An arginine sits just beyond the end of a helix in the target, a DUF982 domain-containing protein from Paracoccaceae, with aromatic residues close on either side. The starting antibody Fv meets it with a glutamate and a valine from CDR-H3, while its light chain lies against the helix. Every structure and binding outcome described here comes from computation rather than experiment.

Target: MMELNWGKPLTYVVSRDGDTKKFTTIEQARYWLHARWPVANQHRDQAIAQVDAAMDCLTPVDAARLAFIRAARSAGFRPADGETGQAMTA

Starting Fv: VH: QVQLQQSGPRLVRPSQTLSLTCAISGDSVSSSRSDWSWIRQSPSRGLEWLGRTGYIIPPNNYYAVSVKSRITVNPDTSRNQFTLQLNSVTPEDTALYYCAREKVDFDTDEVTIYWGQGTLVTVSS VL: QSALTQPASVSGSPGQSITISCTGTSSDVRRLDVVSWYQQHPDKAPKVLLYDVKKRPSGVSSRFSGSKSGNTASLTISGLQAEDQADYHCSSQLAVERLVFGGGTKLTVL

Folding the sequences together gives this model.
Amino acid sequence: MMELNWGKPLTYVVSRDGDTKKFTTIEQARYWLHARWPVANQHRDQAIAQVDAAMDCLTPVDAARLAFIRAARSAGFRPADGETGQAMTA
Amino acid sequence: QVQLQQSGPRLVRPSQTLSLTCAISGDSVSSSRSDWSWIRQSPSRGLEWLGRTGYIIPPNNYYAVSVKSRITVNPDTSRNQFTLQLNSVTPEDTALYYCAREKVDFDTDEVTIYWGQGTLVTVSS
Amino acid sequence: QSALTQPASVSGSPGQSITISCTGTSSDVRRLDVVSWYQQHPDKAPKVLLYDVKKRPSGVSSRFSGSKSGNTASLTISGLQAEDQADYHCSSQLAVERLVFGGGTKLTVL
Repeated sequence: MMELNWGKPLTYVVSRDGDTKKFTTIEQARYWLHARWPVANQHRDQAIAQVDAAMDCLTPVDAARLAFIRAARSAGFRPADGETGQAMTA
Repeated sequence: QVQLQQSGPRLVRPSQTLSLTCAISGDSVSSSRSDWSWIRQSPSRGLEWLGRTGYIIPPNNYYAVSVKSRITVNPDTSRNQFTLQLNSVTPEDTALYYCAREKVDFDTDEVTIYWGQGTLVTVSS
Repeated sequence: QSALTQPASVSGSPGQSITISCTGTSSDVRRLDVVSWYQQHPDKAPKVLLYDVKKRPSGVSSRFSGSKSGNTASLTISGLQAEDQADYHCSSQLAVERLVFGGGTKLTVL
């Protein structure tokens, strides 16, 4: 089974203090869903199922990515820009 | 540096409620980067996680299935402490009870855990 | 709950390497990815040695290493020392509401 990046990284604000987390691989997403997820709800359960199925090569990685986005939203995570300032974006 | 100071009765009668308190210094019970847990240890069942309360996003309480019908873990921001209430205790609840803080670094996923000193609670008639 | 199984005891001599196993015992333990190891000396609270299978917190000796294969995680202690004599516990976060510990392993240093 080969590890696959799931496309463009997903970065979220994951705390009230504005901490951010960047998710670049399906394995990182799986780890957070299992160990660091702030809620236990239907969207989390669906994301775990899709991530596990994708890691077993039973479903597309894109399906797991979409399920993770829904789970992150239902957990209160908000999409974020990077914290590193860059002059060319000013 | 964080310190956890446990207090509560050491003898509880069957069918009563076991109540323990964990006072925090060097951190805030409402910190968005820390979760607050109760764990117990007995010779017959070893270490058992009982539940946690936390303030990441959103604030959440999670309880172990084995006790979730009887347990409450509550933060108290005004006293900077958190409590365990375990209802309807039996002698099988006799154990050494620990409170613990788990702090997570969101960049590295590094976990640091600090445990209180432990409180031995005996449940007997 | 017996979701994780450890040997009750292991022993070794100073300077040797020993390995303690932690095995998932149910069908819902397919990937043992979120595993921690704790050292507990008598009358003291457990101290974390490893998290996420093999990551060491700051201040933990490199003599402690971790690995996994399938549903079995392993703690290896190299260069065994007298102060390593303690109880060792594995744990796994199987779900946000389900953190389980193994039964513990008593390590004796001869």

Numbering runs sequentially along each chain, without an antibody scheme, which makes that target arginine Arg36. Each mutant is built on and compared with the baseline, the best design so far.

## Mutant 1: light-chain 33

Light-chain D33E, in CDR-L1, ranks far higher than the start and becomes the baseline. Aspartate already forms a salt bridge with target Arg30. Glutamate keeps it and also packs against target His34 and Asp52, despite sharing the latter's charge. The extra methylene probably improves the fit, and the effects spread: heavy-chain Arg52 gains a hydrogen bond to the target's Ala35 backbone, and heavy-chain Glu102 to target Tyr31, although some other contacts lapse.

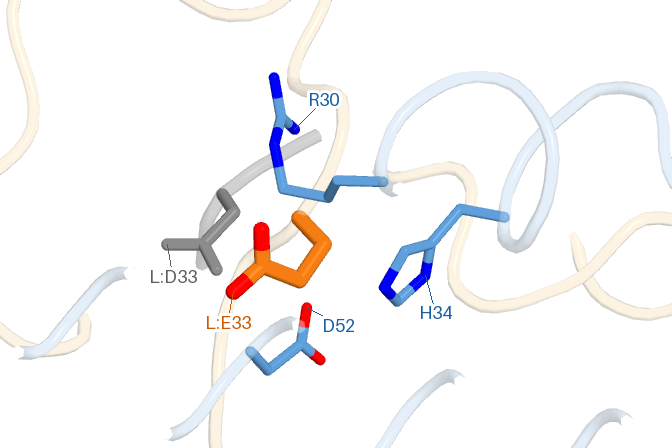
Light-chain D33E, with the old side chain (gray) laid onto the pose of the new (orange), beside target Arg30, His34 and Asp52 (blue). Each close-up shows one of several predicted models, with close polar atoms joined by dashes; only those that persist from model to model count as bonds in the text.

## Mutant 2: heavy-chain 60

Heavy-chain N60A, in CDR-H2, is predicted to be very damaging and is dropped. Alanine still rests on target Pro38 but cannot make the asparagine's hydrogen bond to its backbone. Nearby, heavy-chain Tyr62 loses its bond to the target's Ala40 backbone, suggesting that the amide helps align this edge of the interface.

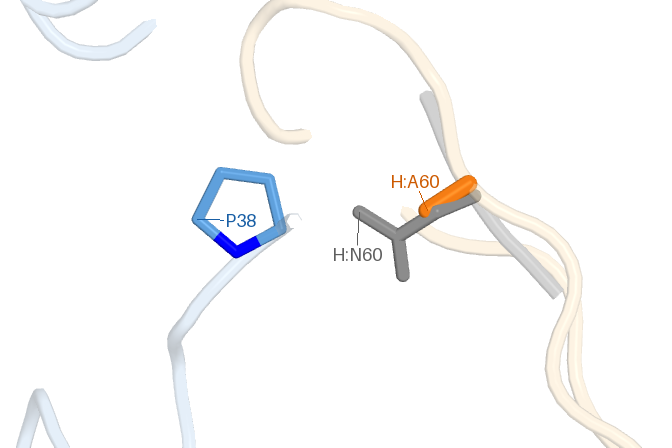
Heavy-chain N60A beside target Pro38.

## Mutant 3: heavy-chain 54, light-chain 95

Heavy-chain G54L + light-chain A95V ranks higher, and both mutations are kept. In CDR-H2, Gly54 has no lasting contact, whereas leucine lies against target Arg36. In CDR-L3, Ala95 only grazes target His34 and Arg44, whereas valine packs against Arg44. Arginine offers a hydrocarbon stem as well as a charge, which may explain why aliphatic side chains suit these places. Their separate contributions are unknown.

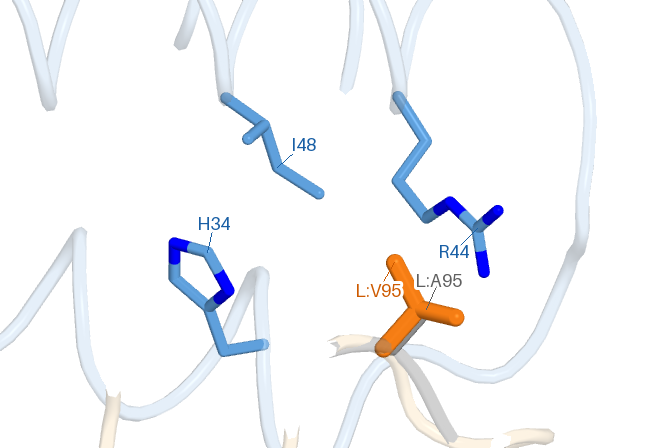
Light-chain A95V with target His34, Arg44 and Ile48.

## Mutant 4: heavy-chain 57, light-chain 95

Heavy-chain I57W + light-chain V95W ranks far lower, so the baseline stands. Trp57, in CDR-H2, extends the isoleucine's packing from target Val14 and Ser15 to Arg16, but forfeits the backbone-to-backbone hydrogen bond with Val14. Trp95 trades valine's packing against target Arg44 for glancing contacts. One or both indoles may be too bulky to seat properly.

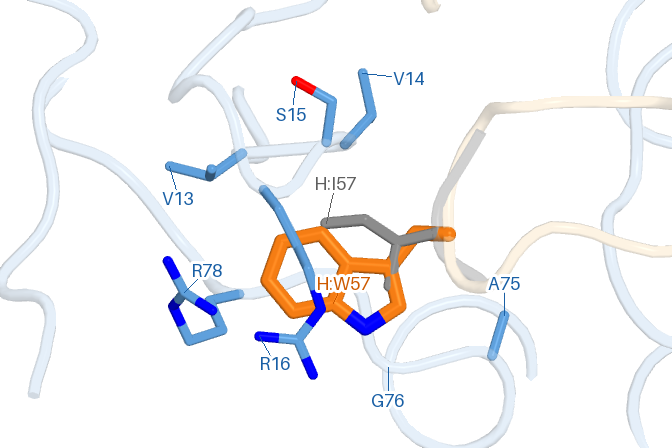
Heavy-chain I57W with target Val14, Ser15, Arg16 and Gly76.

## Mutant 5: heavy-chain 32 and 109, light-chain 94

Heavy-chain S32G + D109S + light-chain L94I is predicted to be severely damaging and is discarded. In the baseline, Ser32 of CDR-H1 hydrogen-bonds to target Asp19, Asp109 of CDR-H3 pairs with target Lys21 and bonds to Gln28, and the Leu94 backbone in CDR-L3 bonds to target His34. Removing the hydroxyl and carboxylate is plausibly costly, but the mutant cannot be placed reliably on the target, so its contacts are unknown.

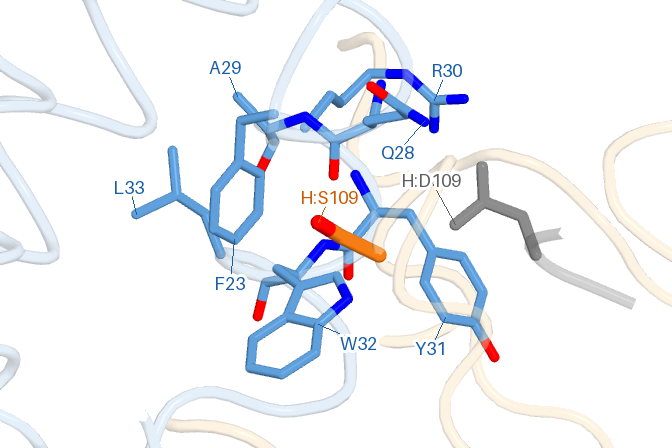
Heavy-chain D109S, laid onto the baseline pose, near target Gln28, Tyr31 and Trp32.

## Mutant 6: light-chain 96

With light-chain V96W, in CDR-L3, the design ranks far lower, and valine stays. Val96 nestles against target Ala35 and Trp37 while its backbone bonds to that of His34. Tryptophan gives up all of this and merely brushes target Arg44. A compact side chain apparently lets the main chains approach each other.

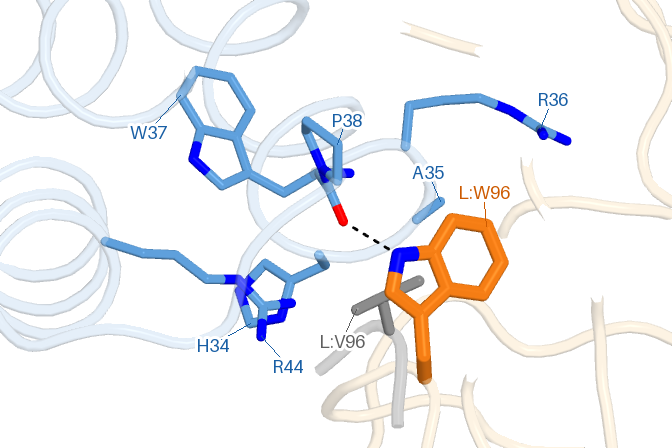
Light-chain V96W with target His34, Ala35, Trp37 and Arg44.

## Mutant 7: heavy-chain 54, light-chain 33 and 95

Heavy-chain L54G + light-chain E33D + V95S ranks far lower and is set aside. It removes the leucine lying on target Arg36, shortens the acid that reaches target His34, and replaces the valine on target Arg44 with a small polar residue. Lost packing is a likely cause, though no dependable structure of the complex emerges to support this.

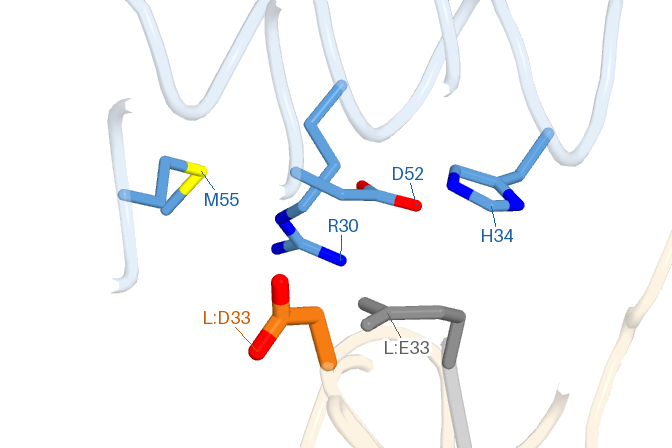
Light-chain E33D, laid onto the baseline pose, with target Arg30, His34 and Asp52.

## Mutant 8: heavy-chain 33, 57 and 58

Heavy-chain R33S + I57L + P58G is predicted to be advantageous and becomes the baseline. In CDR-H1, Ser33 surrenders the arginine's salt bridge to target Asp19 but retains its backbone hydrogen bond to Arg36. In CDR-H2, Leu57 keeps the contacts with target Val14 and Ser15, adds packing against Gly76 and Phe77, and bonds through its backbone to Arg16. Position 58 only skims the target before and after, but glycine may free the loop to settle more closely.

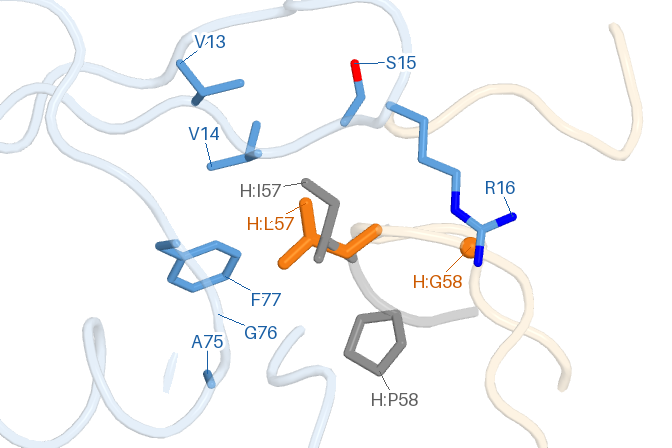
Heavy-chain I57L + P58G with target Val14, Arg16, Gly76 and Phe77.

## Mutant 9: light-chain 55 and 96

Light-chain K55S + V96E ranks far lower, and neither mutation is kept. Position 55, in CDR-L2, makes no persistent contact in either form. Glu96 loses valine's packing against target Ala35, Arg36 and Trp37 and its backbone bond to His34, while light-chain Gln93 and Leu94 lose contacts too. The pattern points to a charge ill suited to a snug site, although V96E is not tested alone.

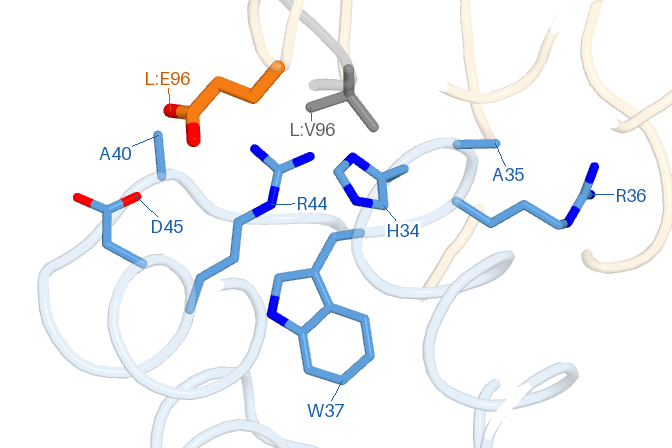
Light-chain V96E with target His34, Ala35, Arg36 and Trp37.

## Mutant 10: heavy-chain 57

The heavy-chain reversion L57I is predicted to be tolerated, ranking about level, and the baseline keeps leucine. Isoleucine loses the packing against target Ser15 but preserves the contacts with Val14, Arg16, Gly76 and Phe77. The gain in mutant 8 therefore probably owes more to R33S, P58G or both than to leucine itself.

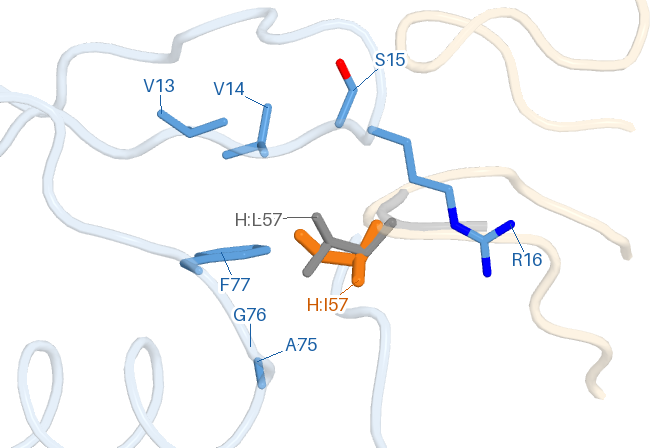
Heavy-chain L57I with target Val14, Ser15, Gly76 and Phe77.

## Mutant 11: heavy-chain 109, light-chain 34 and 97

Heavy-chain D109S + light-chain V34T + E97Q is predicted to be highly damaging, leaving the baseline unchanged. The mutations remove the charges that pair Asp109 with target Lys21 and Glu97, in CDR-L3, with target Arg44. They also put a hydroxyl where Val34 of CDR-L1 meets target Tyr31 and His34. As with mutant 5, the modelled complex is too uncertain to read. Their shared D109S is a suspect, but is never isolated.

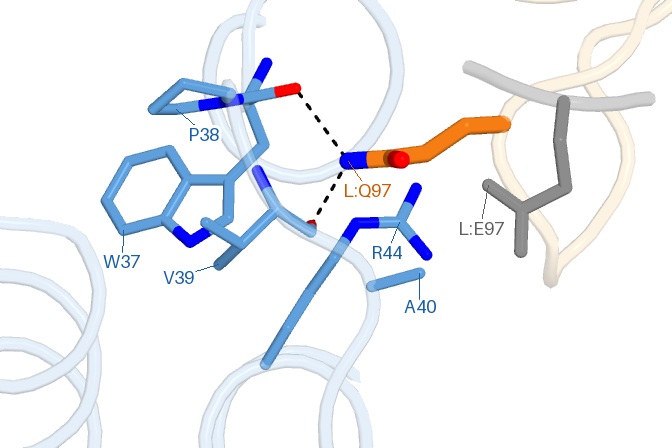
Light-chain E97Q, laid onto the baseline pose, near target Trp37, Pro38 and Arg44.

## Mutant 12: heavy-chain 33, light-chain 31

Heavy-chain S33L + light-chain R31Y ranks lower and is dropped. Leu33 loses the backbone hydrogen bond to target Arg36 and scarcely reaches Trp32. In CDR-L1, Arg31 forms salt bridges with target Asp52 and Asp56, whereas tyrosine finds no stable partner. That acidic patch probably prefers a cation, though either mutation could contribute.

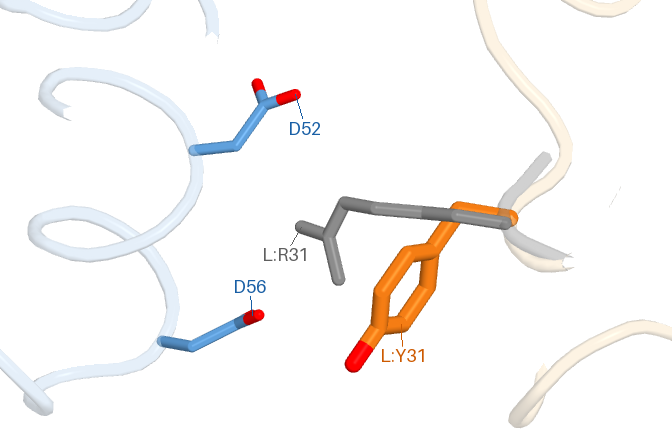
Light-chain R31Y with target Asp52 and Asp56.

## Mutant 13: heavy-chain 34, 54 and 56

Heavy-chain S34D + L54W + I56M is predicted to be damaging and is not carried forward. Asp34, in CDR-H1, loses serine's faint contact with target Arg36. Trp54 adds packing against target Pro38, while Met56, also in CDR-H2, exchanges target Phe77 for Val14 and gains a backbone bond to Arg16. However, heavy-chain Asp35 loses its salt bridge to target Arg36, and heavy-chain Ser32 and Leu57 lose backbone bonds. The new contacts seem not to repay the disturbance to their neighbours.

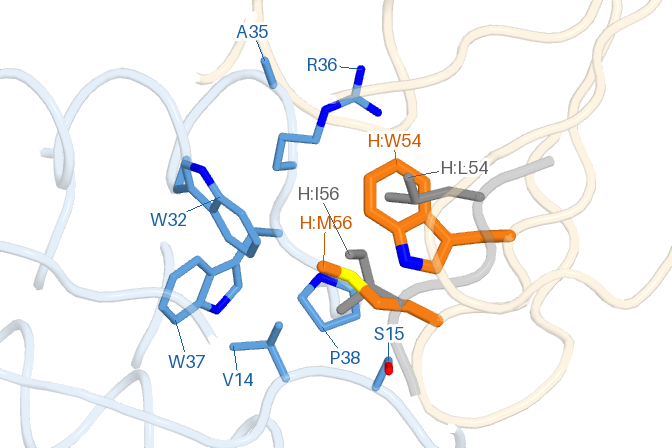
Heavy-chain L54W + I56M with target Val14, Trp32, Arg36 and Pro38.

## Mutant 14: light-chain 55

Light-chain K55R leaves the ranking essentially unchanged, and lysine stays. Neither side chain engages the target steadily, so this CDR-L2 exchange preserves the charge with little at stake.

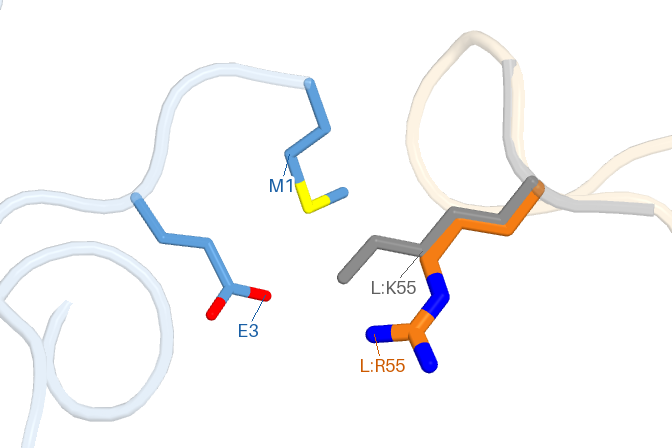
Light-chain K55R with target Met1 and Glu3.

## Mutant 15: light-chain 33, 52 and 97

Light-chain E33Y + D52W + E97Y ranks far lower and is discarded. Each aromatic finds a surface on the target: Tyr33 against Arg30 and His34, Trp52 of CDR-L2 against Glu27 and Tyr31, and Tyr97 against Trp37 and Pro38. Gone, however, are the salt bridges from light-chain Glu33 and Asp52 to target Arg30, and from Glu97 to target Arg44. Heavy-chain Ser32 and Leu54 also lose contacts. Ring packing appears a poor substitute for charge pairing here.

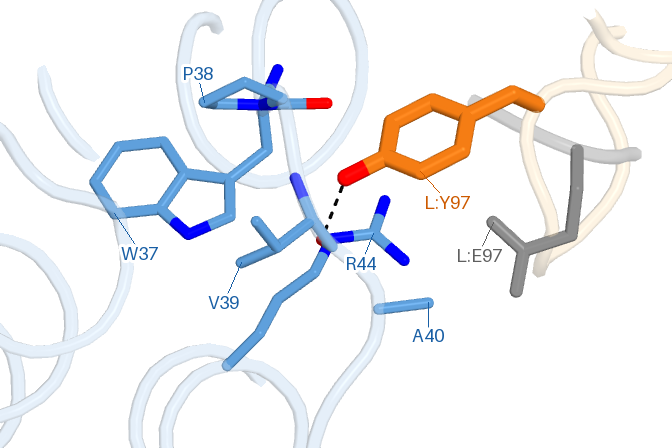
Light-chain E97Y with target Trp37, Pro38 and Arg44.

## What the predictions favor

The best design is mutant 8, which ranks far higher than the start and has a confidently predicted interface. It carries heavy-chain R33S + G54L + I57L + P58G and light-chain D33E + A95V.

Final Fv: VH: QVQLQQSGPRLVRPSQTLSLTCAISGDSVSSSSSDWSWIRQSPSRGLEWLGRTLYILGPNNYYAVSVKSRITVNPDTSRNQFTLQLNSVTPEDTALYYCAREKVDFDTDEVTIYWGQGTLVTVSS VL: QSALTQPASVSGSPGQSITISCTGTSSDVRRLEVVSWYQQHPDKAPKVLLYDVKKRPSGVSSRFSGSKSGNTASLTISGLQAEDQADYHCSSQLVVERLVFGGGTKLTVL

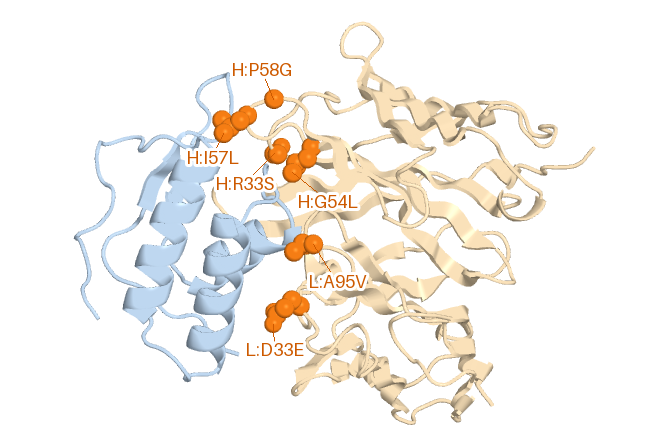
The final complex, with the target pale blue, the binder pale orange and side chains that differ from the start as orange spheres.

The predictions favor moderate aliphatic side chains for packing. Heavy-chain Leu54 covers target Arg36, and leucine or isoleucine at heavy-chain 57 meets target Val14 and Phe77. Light-chain Val95 rests on target Arg44, and Val96 against Ala35 to Trp37. Heavy-chain Tyr62, Val104 and Phe106 also carry the modelled interface, but are never varied.

Around this packing, they favor matched polar groups. Light-chain 33 does best with glutamate facing target Arg30, and heavy-chain 60 with asparagine over alanine beside target Pro38. On the less direct evidence of combined mutations, acids are preferred at light-chain 52 and 97 and heavy-chain 109, facing target Arg30, Arg44 and Lys21 respectively, as is arginine at light-chain 31, facing target Asp52 and Asp56.

They disfavor tryptophan or glutamate at light-chain 96, aromatic rings in place of the light chain's salt bridges, and added bulk that gains packing at the expense of backbone hydrogen bonds.